# Substitutions in a nanobody against ThiS

The target was the thiamine biosynthesis protein ThiS from Bacillaceae.

Target sequence: MRVKMNGHYVQLPAELSTIADLVKHFSLSDRILIVELNGEIKGKQQYDTTMIKEMDSIEFVHFVGGG

Starting nanobody, numbered sequentially like the target: DVQLVESGGGLVQAGGSLRLSCAASGFTFSDYRMYWGRQAPGKGREWVSGISSDGSRPAYASSVKGRFTISRDNAKNTLYLQMNNLKPEDTALYYCVKVSRLPTPSPYVGEYEAYWGQGTQVTVSS

Backbone model:
Amino acid sequence: MRVKMNGHYVQLPAELSTIADLVKHFSLSDRILIVELNGEIKGKQQYDTTMIKEMDSIEFVHFVGGG
Amino acid sequence: DVQLVESGGGLVQAGGSLRLSCAASGFTFSDYRMYWGRQAPGKGREWVSGISSDGSRPAYASSVKGRFTISRDNAKNTLYLQMNNLKPEDTALYYCVKVSRLPTPSPYVGEYEAYWGQGTQVTVSS
């Protein structure tokens, strides 16, 4: 499955199907994270139920340093 | 120094409207994506809305989509949030947030740092 992540096309493993799967795959499951799927901000409680589709546009904003 | 000063909060009845403003200084405002975050009493912070540096790509949480409109005026260094049809669950401290991209070896997952304002209180009575 191919998606656009932070402006770049990415081929994802077929077993990744939800936002939660992506967060785990890219090791983003810590602190502060903004997830936008096709212009919609997804809260952490939505990660497990939000499916990813071919050519979805995904923005990950992972805050580091704790600010 | 980066400064973000929110204003426009207040007490409003359910169904009402407020317009939040965030005056930005100490950086080139038009170069940065901006967000509104909020924190309700006894709850964690959540992201409400965001907007690209040129204002062309807004984003909204599902809970506010259709009711809130984010905008920016880069000539005035100001970020806005128009909040319509307010509900008691919108009661929170609302923060203006500047987001700066950090250098990273992974172009697919951005690493960022955030600068938070002090916030402006919105209270929606039922």

All structures and binding effects here were computed and would need to be confirmed by experiment.

## Trial 1: Y108->F and E113->S

Y108->F with E113->S was predicted to be neutral. In the binder's CDR3, F108 kept tyrosine's packing against target H8 and V10 and its backbone hydrogen bond to target N6, suggesting that the hydroxyl contributed little. Binder position 113 only grazed the target with either residue. The starting design remained the baseline.

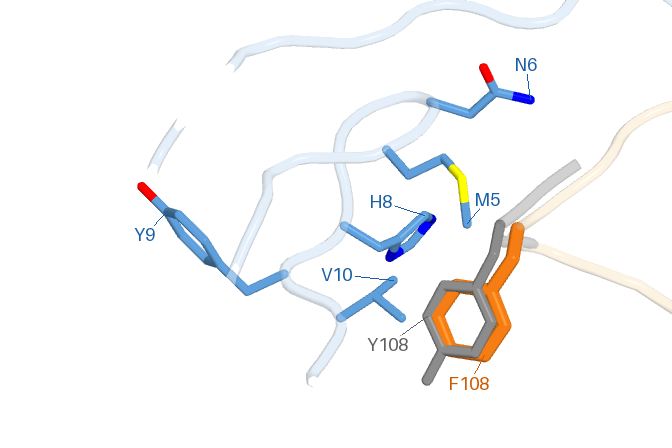
Y108->F beside target N6, H8 and V10, with the old side chain gray, the new one orange and target residues blue. In every panel, a dashed line is a polar contact in that particular model; a bond that most other predictions lack is treated as absent in the text.

## Trial 2: P58->T and Y108->I

P58->T with Y108->I outperformed the baseline in silico. I108 retained the tyrosine's contacts and added target M5, a plausible partner for a branched hydrophobic side chain. Binder V109 and G110 gained contacts with target H62, although binder Y35 lost target I41. In CDR2, T58 only brushed target G39, as proline had. Neither substitution could be credited alone, and both entered the new baseline.

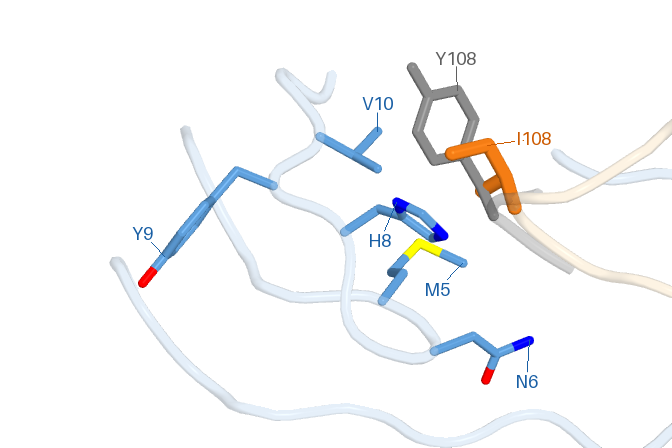
Y108->I near target M5, N6, H8 and V10.

## Trial 3: Y35->F, G50->D, V99->P and E111->D

Predicted binding was weaker with Y35->F, G50->D, V99->P and E111->D, and no reliable complex emerged. In the baseline, Y35 of CDR1 packed against target I34 and E36 and hydrogen-bonded to E36, a bond that phenylalanine's side chain cannot make. Proline might also have disturbed CDR3 where V99 met target F63. The set was discarded.

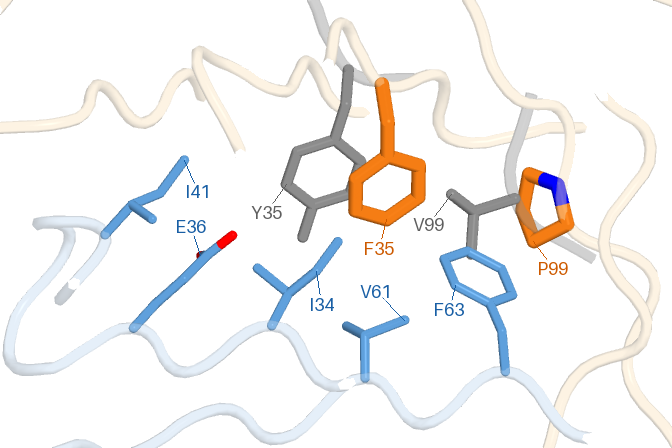
Y35->F and V99->P with target I34, E36 and F63.

## Trial 4: Y35->M and L102->Q

Y35->M with L102->Q ranked far lower and was dropped, its placement on the target uncertain. Binder L102 had scarcely reached target V64, so losing Y35's ring and hydroxyl seemed the likelier cause.

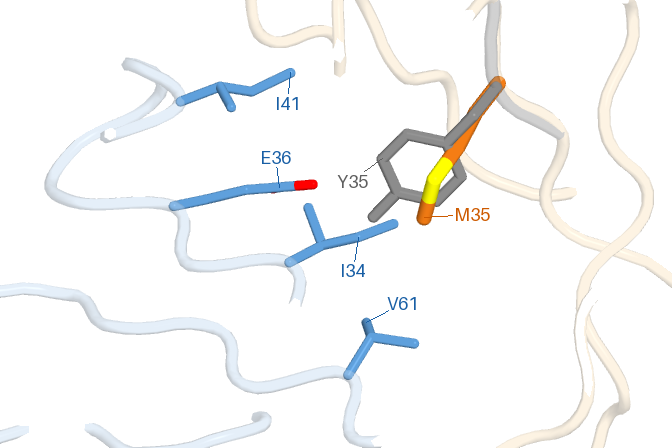
Y35->M, overlaid on the baseline pose, with target I34, E36 and I41.

## Trial 5: G50->H, I108->F, G110->Q and E111->K

G50->H, I108->F, G110->Q and E111->K were together predicted to be strongly deleterious, leaving no dependable binding mode. Phenylalanine at 108 had been tolerated earlier, which pointed to the other substitutions. The binder's glycines lay near target I41 and H62, where larger residues might not fit, and K111 reversed a charge beside target V64. The baseline stood.

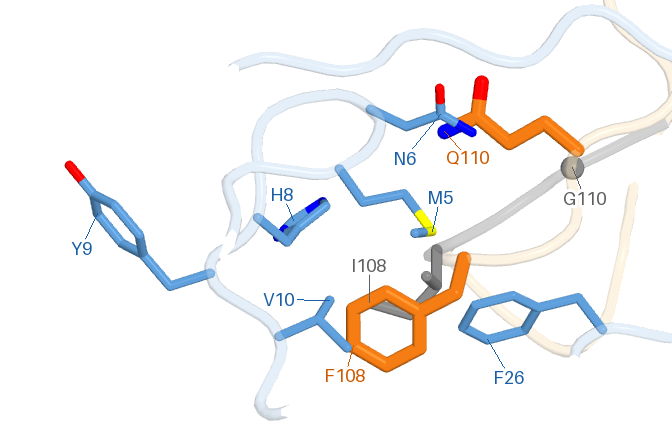
I108->F and G110->Q near target M5, H8, V10 and F26.

## Trial 6: Y35->N, A59->M, L102->W and E113->F

The combination of Y35->N, A59->M, L102->W and E113->F underperformed badly in silico and was rejected. No convincing complex was modelled. Besides the loss of Y35, methionine may have crowded the spot where the small A59 of CDR2 nestled against target E36, G39 and I41.

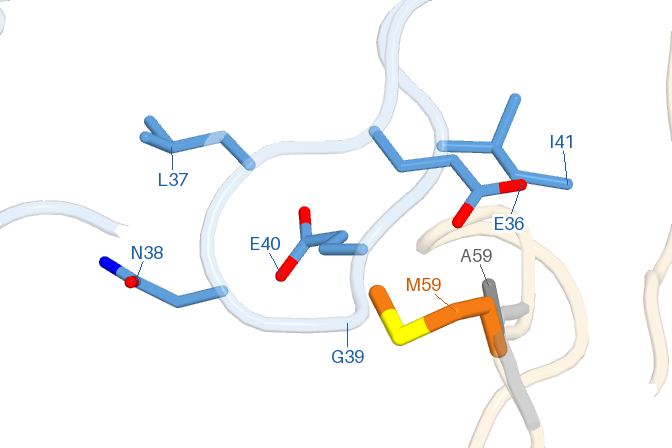
A59->M, overlaid on the baseline pose, beside target E36, G39 and I41.

## Trial 7: Y35->R and E111->K

Y35->R with E111->K was expected to reduce affinity sharply. Arginine could in principle pair with target E36, but the variant found no trustworthy orientation. A flexible, charged chain may have replaced the ring poorly against target I34, though K111 could have shared the blame. Neither was kept.

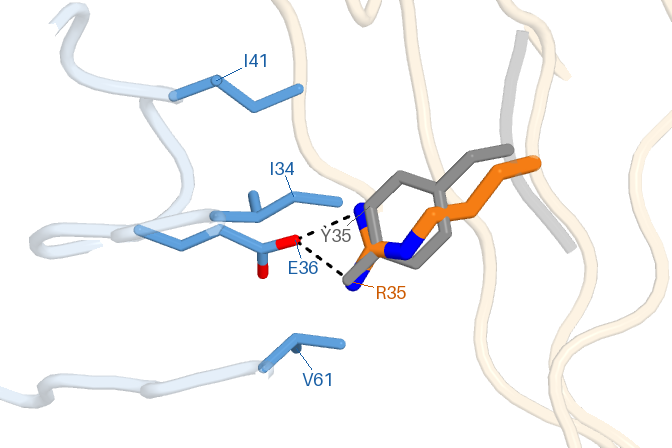
Y35->R among target I34, E36, I41 and V61.

## Trial 8: Y35->W and Y112->K

With Y35->W and Y112->K, predicted binding was much weaker and the complex poorly defined. Binder Y112 had packed along target V61, H62 and F63, with backbone hydrogen bonds to H62 and V64. Lysine could still offer a backbone but no ring, while tryptophan at 35 was bulkier and lacked the hydroxyl. Both were abandoned.

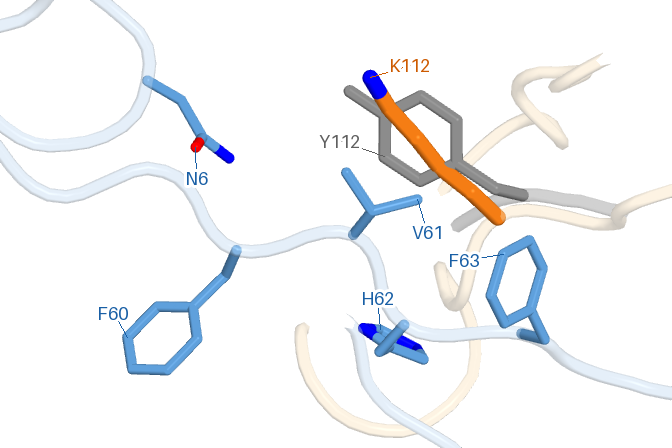
Y112->K, overlaid on the baseline pose, along target V61, H62 and F63.

## Trial 9: P107->A and V109->I

P107->A with V109->I ranked level with the baseline, which was retained. A107 gave up a marginal contact with target H8. I109 kept target F26 but exchanged L28 and H62 for M5 and F60. Binder residues 108 and 109 lost their backbone bonds to target N6, and I108 lost target M5, while binder S62 gained a hydrogen bond to target Q46. Gains and losses apparently cancelled.

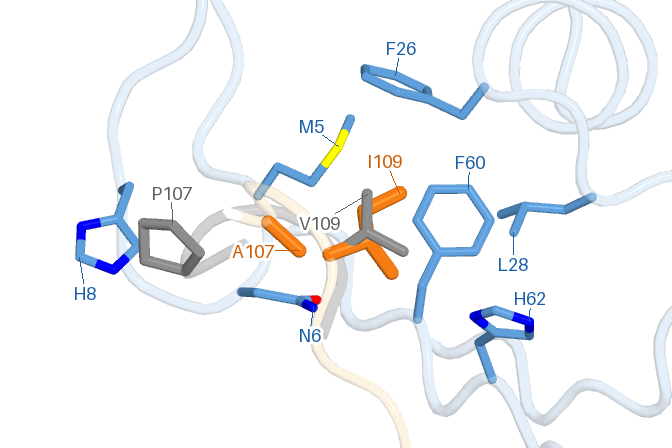
V109->I and P107->A near target M5, H8, F26 and F60.

## Trial 10: Y35->R, A59->E, P107->G and V109->T

Y35->R, A59->E, P107->G and V109->T ranked far lower, could not be placed with confidence and were set aside. Beyond removing Y35, they put an acid near the target's acidic E36 and a polar threonine where valine had met target F26 and L28. Either might have been costly.

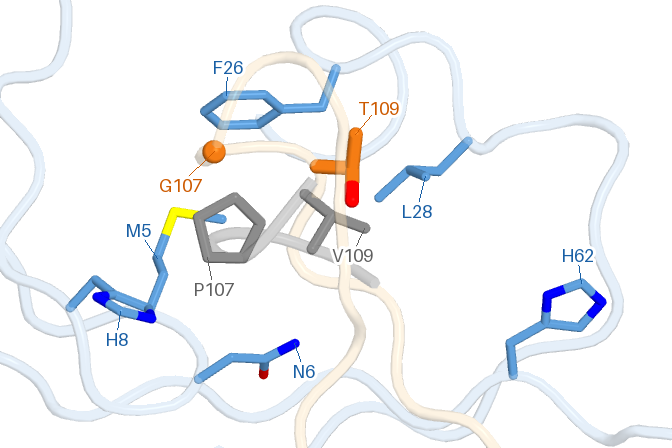
V109->T and P107->G near target H8, F26 and L28.

## Trial 11: Y35->M, I108->F, G110->M and Y112->K

A large loss of affinity was expected from Y35->M, I108->F, G110->M and Y112->K. Two interface tyrosines were removed, along with the glycine whose backbone bonded to target H62. Without a credible complex their effects could not be separated, and none was adopted.

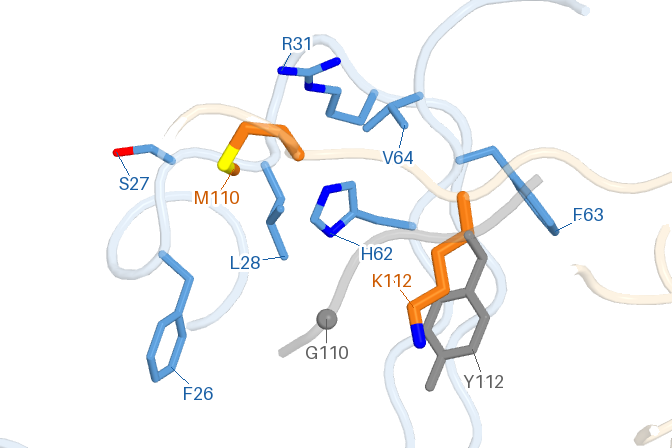
Y112->K and G110->M, overlaid on the baseline pose, near target H62, F63 and V64.

## Trial 12: G50->W and E113->L

G50->W with E113->L underperformed severely in silico, with no well-defined pose, so the baseline held. Both binder positions had only skimmed the target, at I41 and F63 respectively. Position 113 had already accepted serine, whereas the glycine in CDR2 may have left too little room for tryptophan.

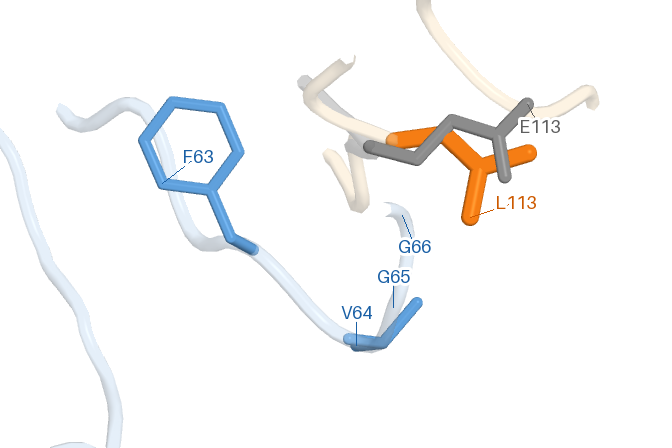
E113->L beside target F63, V64, G65 and G66.

## Trial 13: R33->S and G50->A

R33->S with G50->A was predicted to be deleterious and was not kept. Serine in CDR1 lost arginine's salt bridge to target E59 and made no lasting contact in its place. A50 merely grazed target E36 and I41, and binder V109 lost target H62. The missing charge pair was a plausible cause, although alanine could have contributed.

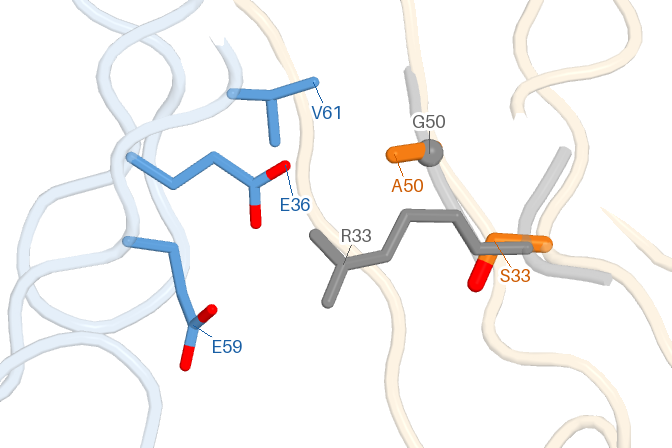
R33->S and G50->A with target E36, E59 and V61.

## Trial 14: Y35->D and T58->I

Predicted binding was far weaker for Y35->D with T58->I, and the pair was discarded without yielding a reliable complex. Binder T58 had been peripheral. Aspartate probably mattered more, removing the ring from target I34 and bringing a negative charge toward target E36.

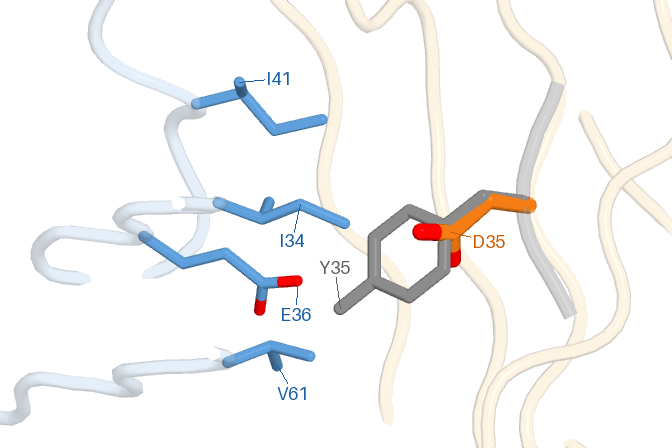
Y35->D, overlaid on the baseline pose, with target I34, E36 and I41.

## Trial 15: I108->W and E113->L

I108->W with E113->L was predicted to be neutral, leaving the baseline unchanged. W108 extended its packing to target F26, and L113 reached target G65 and G66. Binder Y35 and P107 also gained packing, but binder V109 and G110 lost target H62, and binder S62 lost target E40. Tolerance of leucine here further implicated W50 in trial 12.

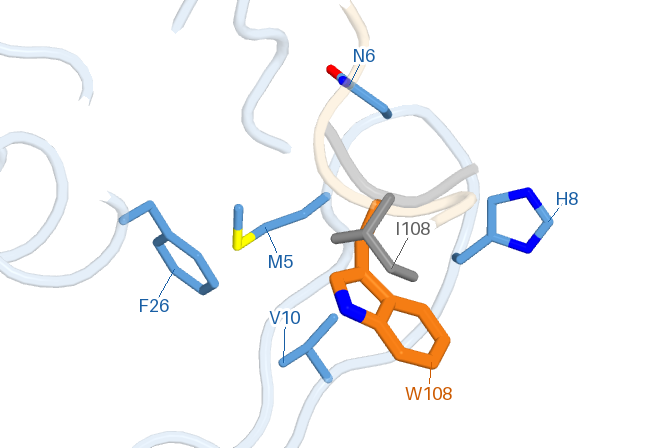
I108->W among target M5, H8, V10 and F26.

## Trial 16: I108->Y and A114->P

I108->Y with A114->P was expected to enhance affinity, and both were carried forward. The restored tyrosine kept target H8 and V10 but lost M5 and N6, and binder V109 and G110 lost target H62. P114 packed on target F63 as alanine had, while binder W116 newly joined it and binder Y35 reached target V61. Proline may have stiffened the end of CDR3 favorably, but it was not tested alone.

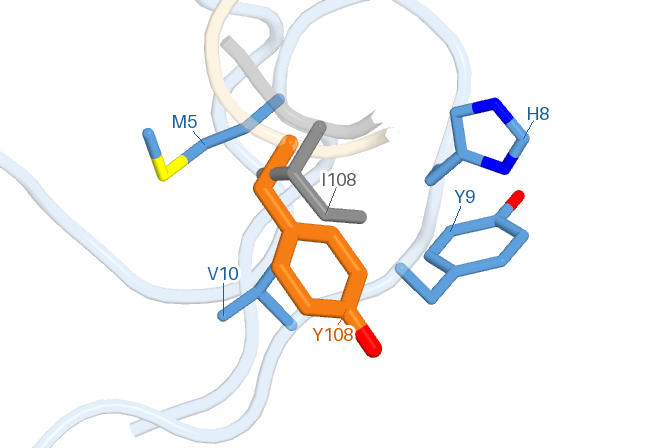
I108->Y near target M5, H8 and V10.

## Trial 17: T104->S, P105->S, S106->P and V109->I

T104->S, P105->S, S106->P and V109->I ranked higher and formed the next baseline. Binder residues 104 to 106 made no persistent target contact before or after, and I109 kept target F26 while losing L28. Binder Y108 regained target M5 and N6, and framework W47 gained target I32, though binder Y112 lost target F63. Since isoleucine had been part of a neutral pair earlier, moving the proline may have helped by reshaping CDR3.

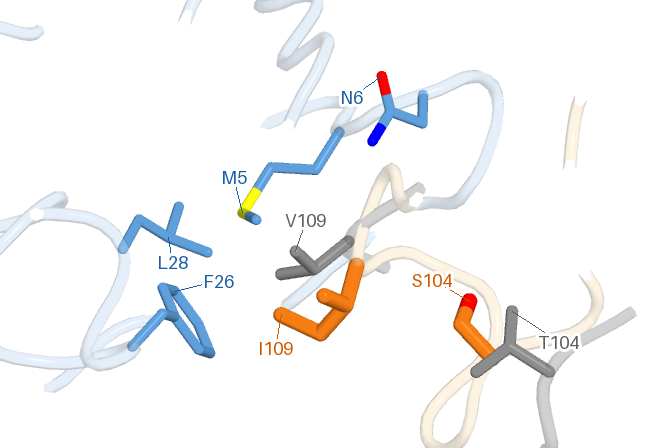
V109->I and T104->S with target M5, N6, F26 and L28.

## Trial 18: R33->Y, A59->G, V97->M and P107->Q

R33->Y, A59->G, V97->M and P107->Q were predicted to be highly deleterious, gave no dependable complex and were rejected. They removed the charge pairing with target E59, trimmed the methyl group beside target I41, and altered residues that had packed on target F63 and H8. No single cause could be identified.

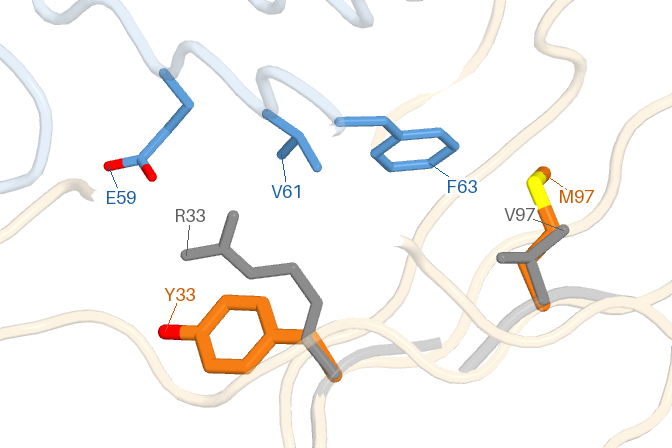
R33->Y and V97->M, overlaid on the baseline pose, with target E59, V61 and F63.

## What the predictions favor against ThiS

The best design came from trial 17 and ranked far higher than the start, with moderate confidence in its modelled interface. It carried P58->T, T104->S, P105->S, S106->P, V109->I and A114->P, with position 108 back to tyrosine.

Final sequence: DVQLVESGGGLVQAGGSLRLSCAASGFTFSDYRMYWGRQAPGKGREWVSGISSDGSRTAYASSVKGRFTISRDNAKNTLYLQMNNLKPEDTALYYCVKVSRLPSSPPYIGEYEPYWGQGTQVTVSS

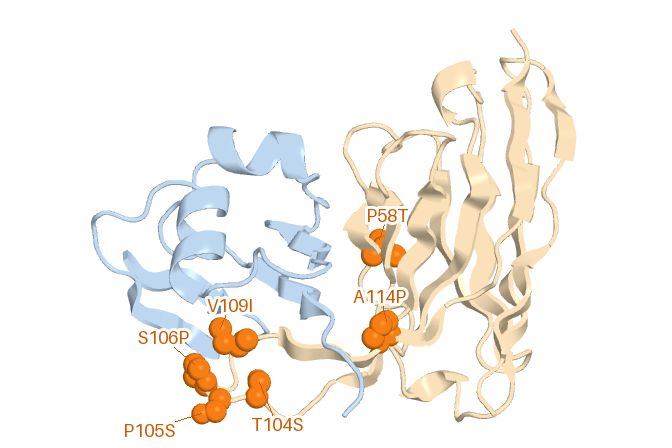
The final complex, with the target pale blue, the binder pale orange and side chains differing from the start as orange spheres.

The predictions favored hydrophobic cover for target I32, I34, V61 and F63, supplied by binder residues including Y35, W47, V97, V99, P114 and W116. They also favored polar partners for the neighboring acids: binder R33 paired with target E59, while binder Y35 and R57 engaged target E36. Backbone hydrogen bonds joined binder G110 and Y112 to target H62, and binder Y60 to target I41.

The target patch of M5, H8, V10 and F26 was more permissive, accepting tyrosine, phenylalanine, isoleucine or tryptophan at binder position 108, and valine or isoleucine at 109. Binder position 113 tolerated serine and leucine.

The predictions argued against replacing binder Y35, R33 or Y112, enlarging G50 or G110, or changing A59 or E111. Every variant that did so ranked lower, although each carried other substitutions too. The favored route preserved this core and adjusted the CDR3 residues around it.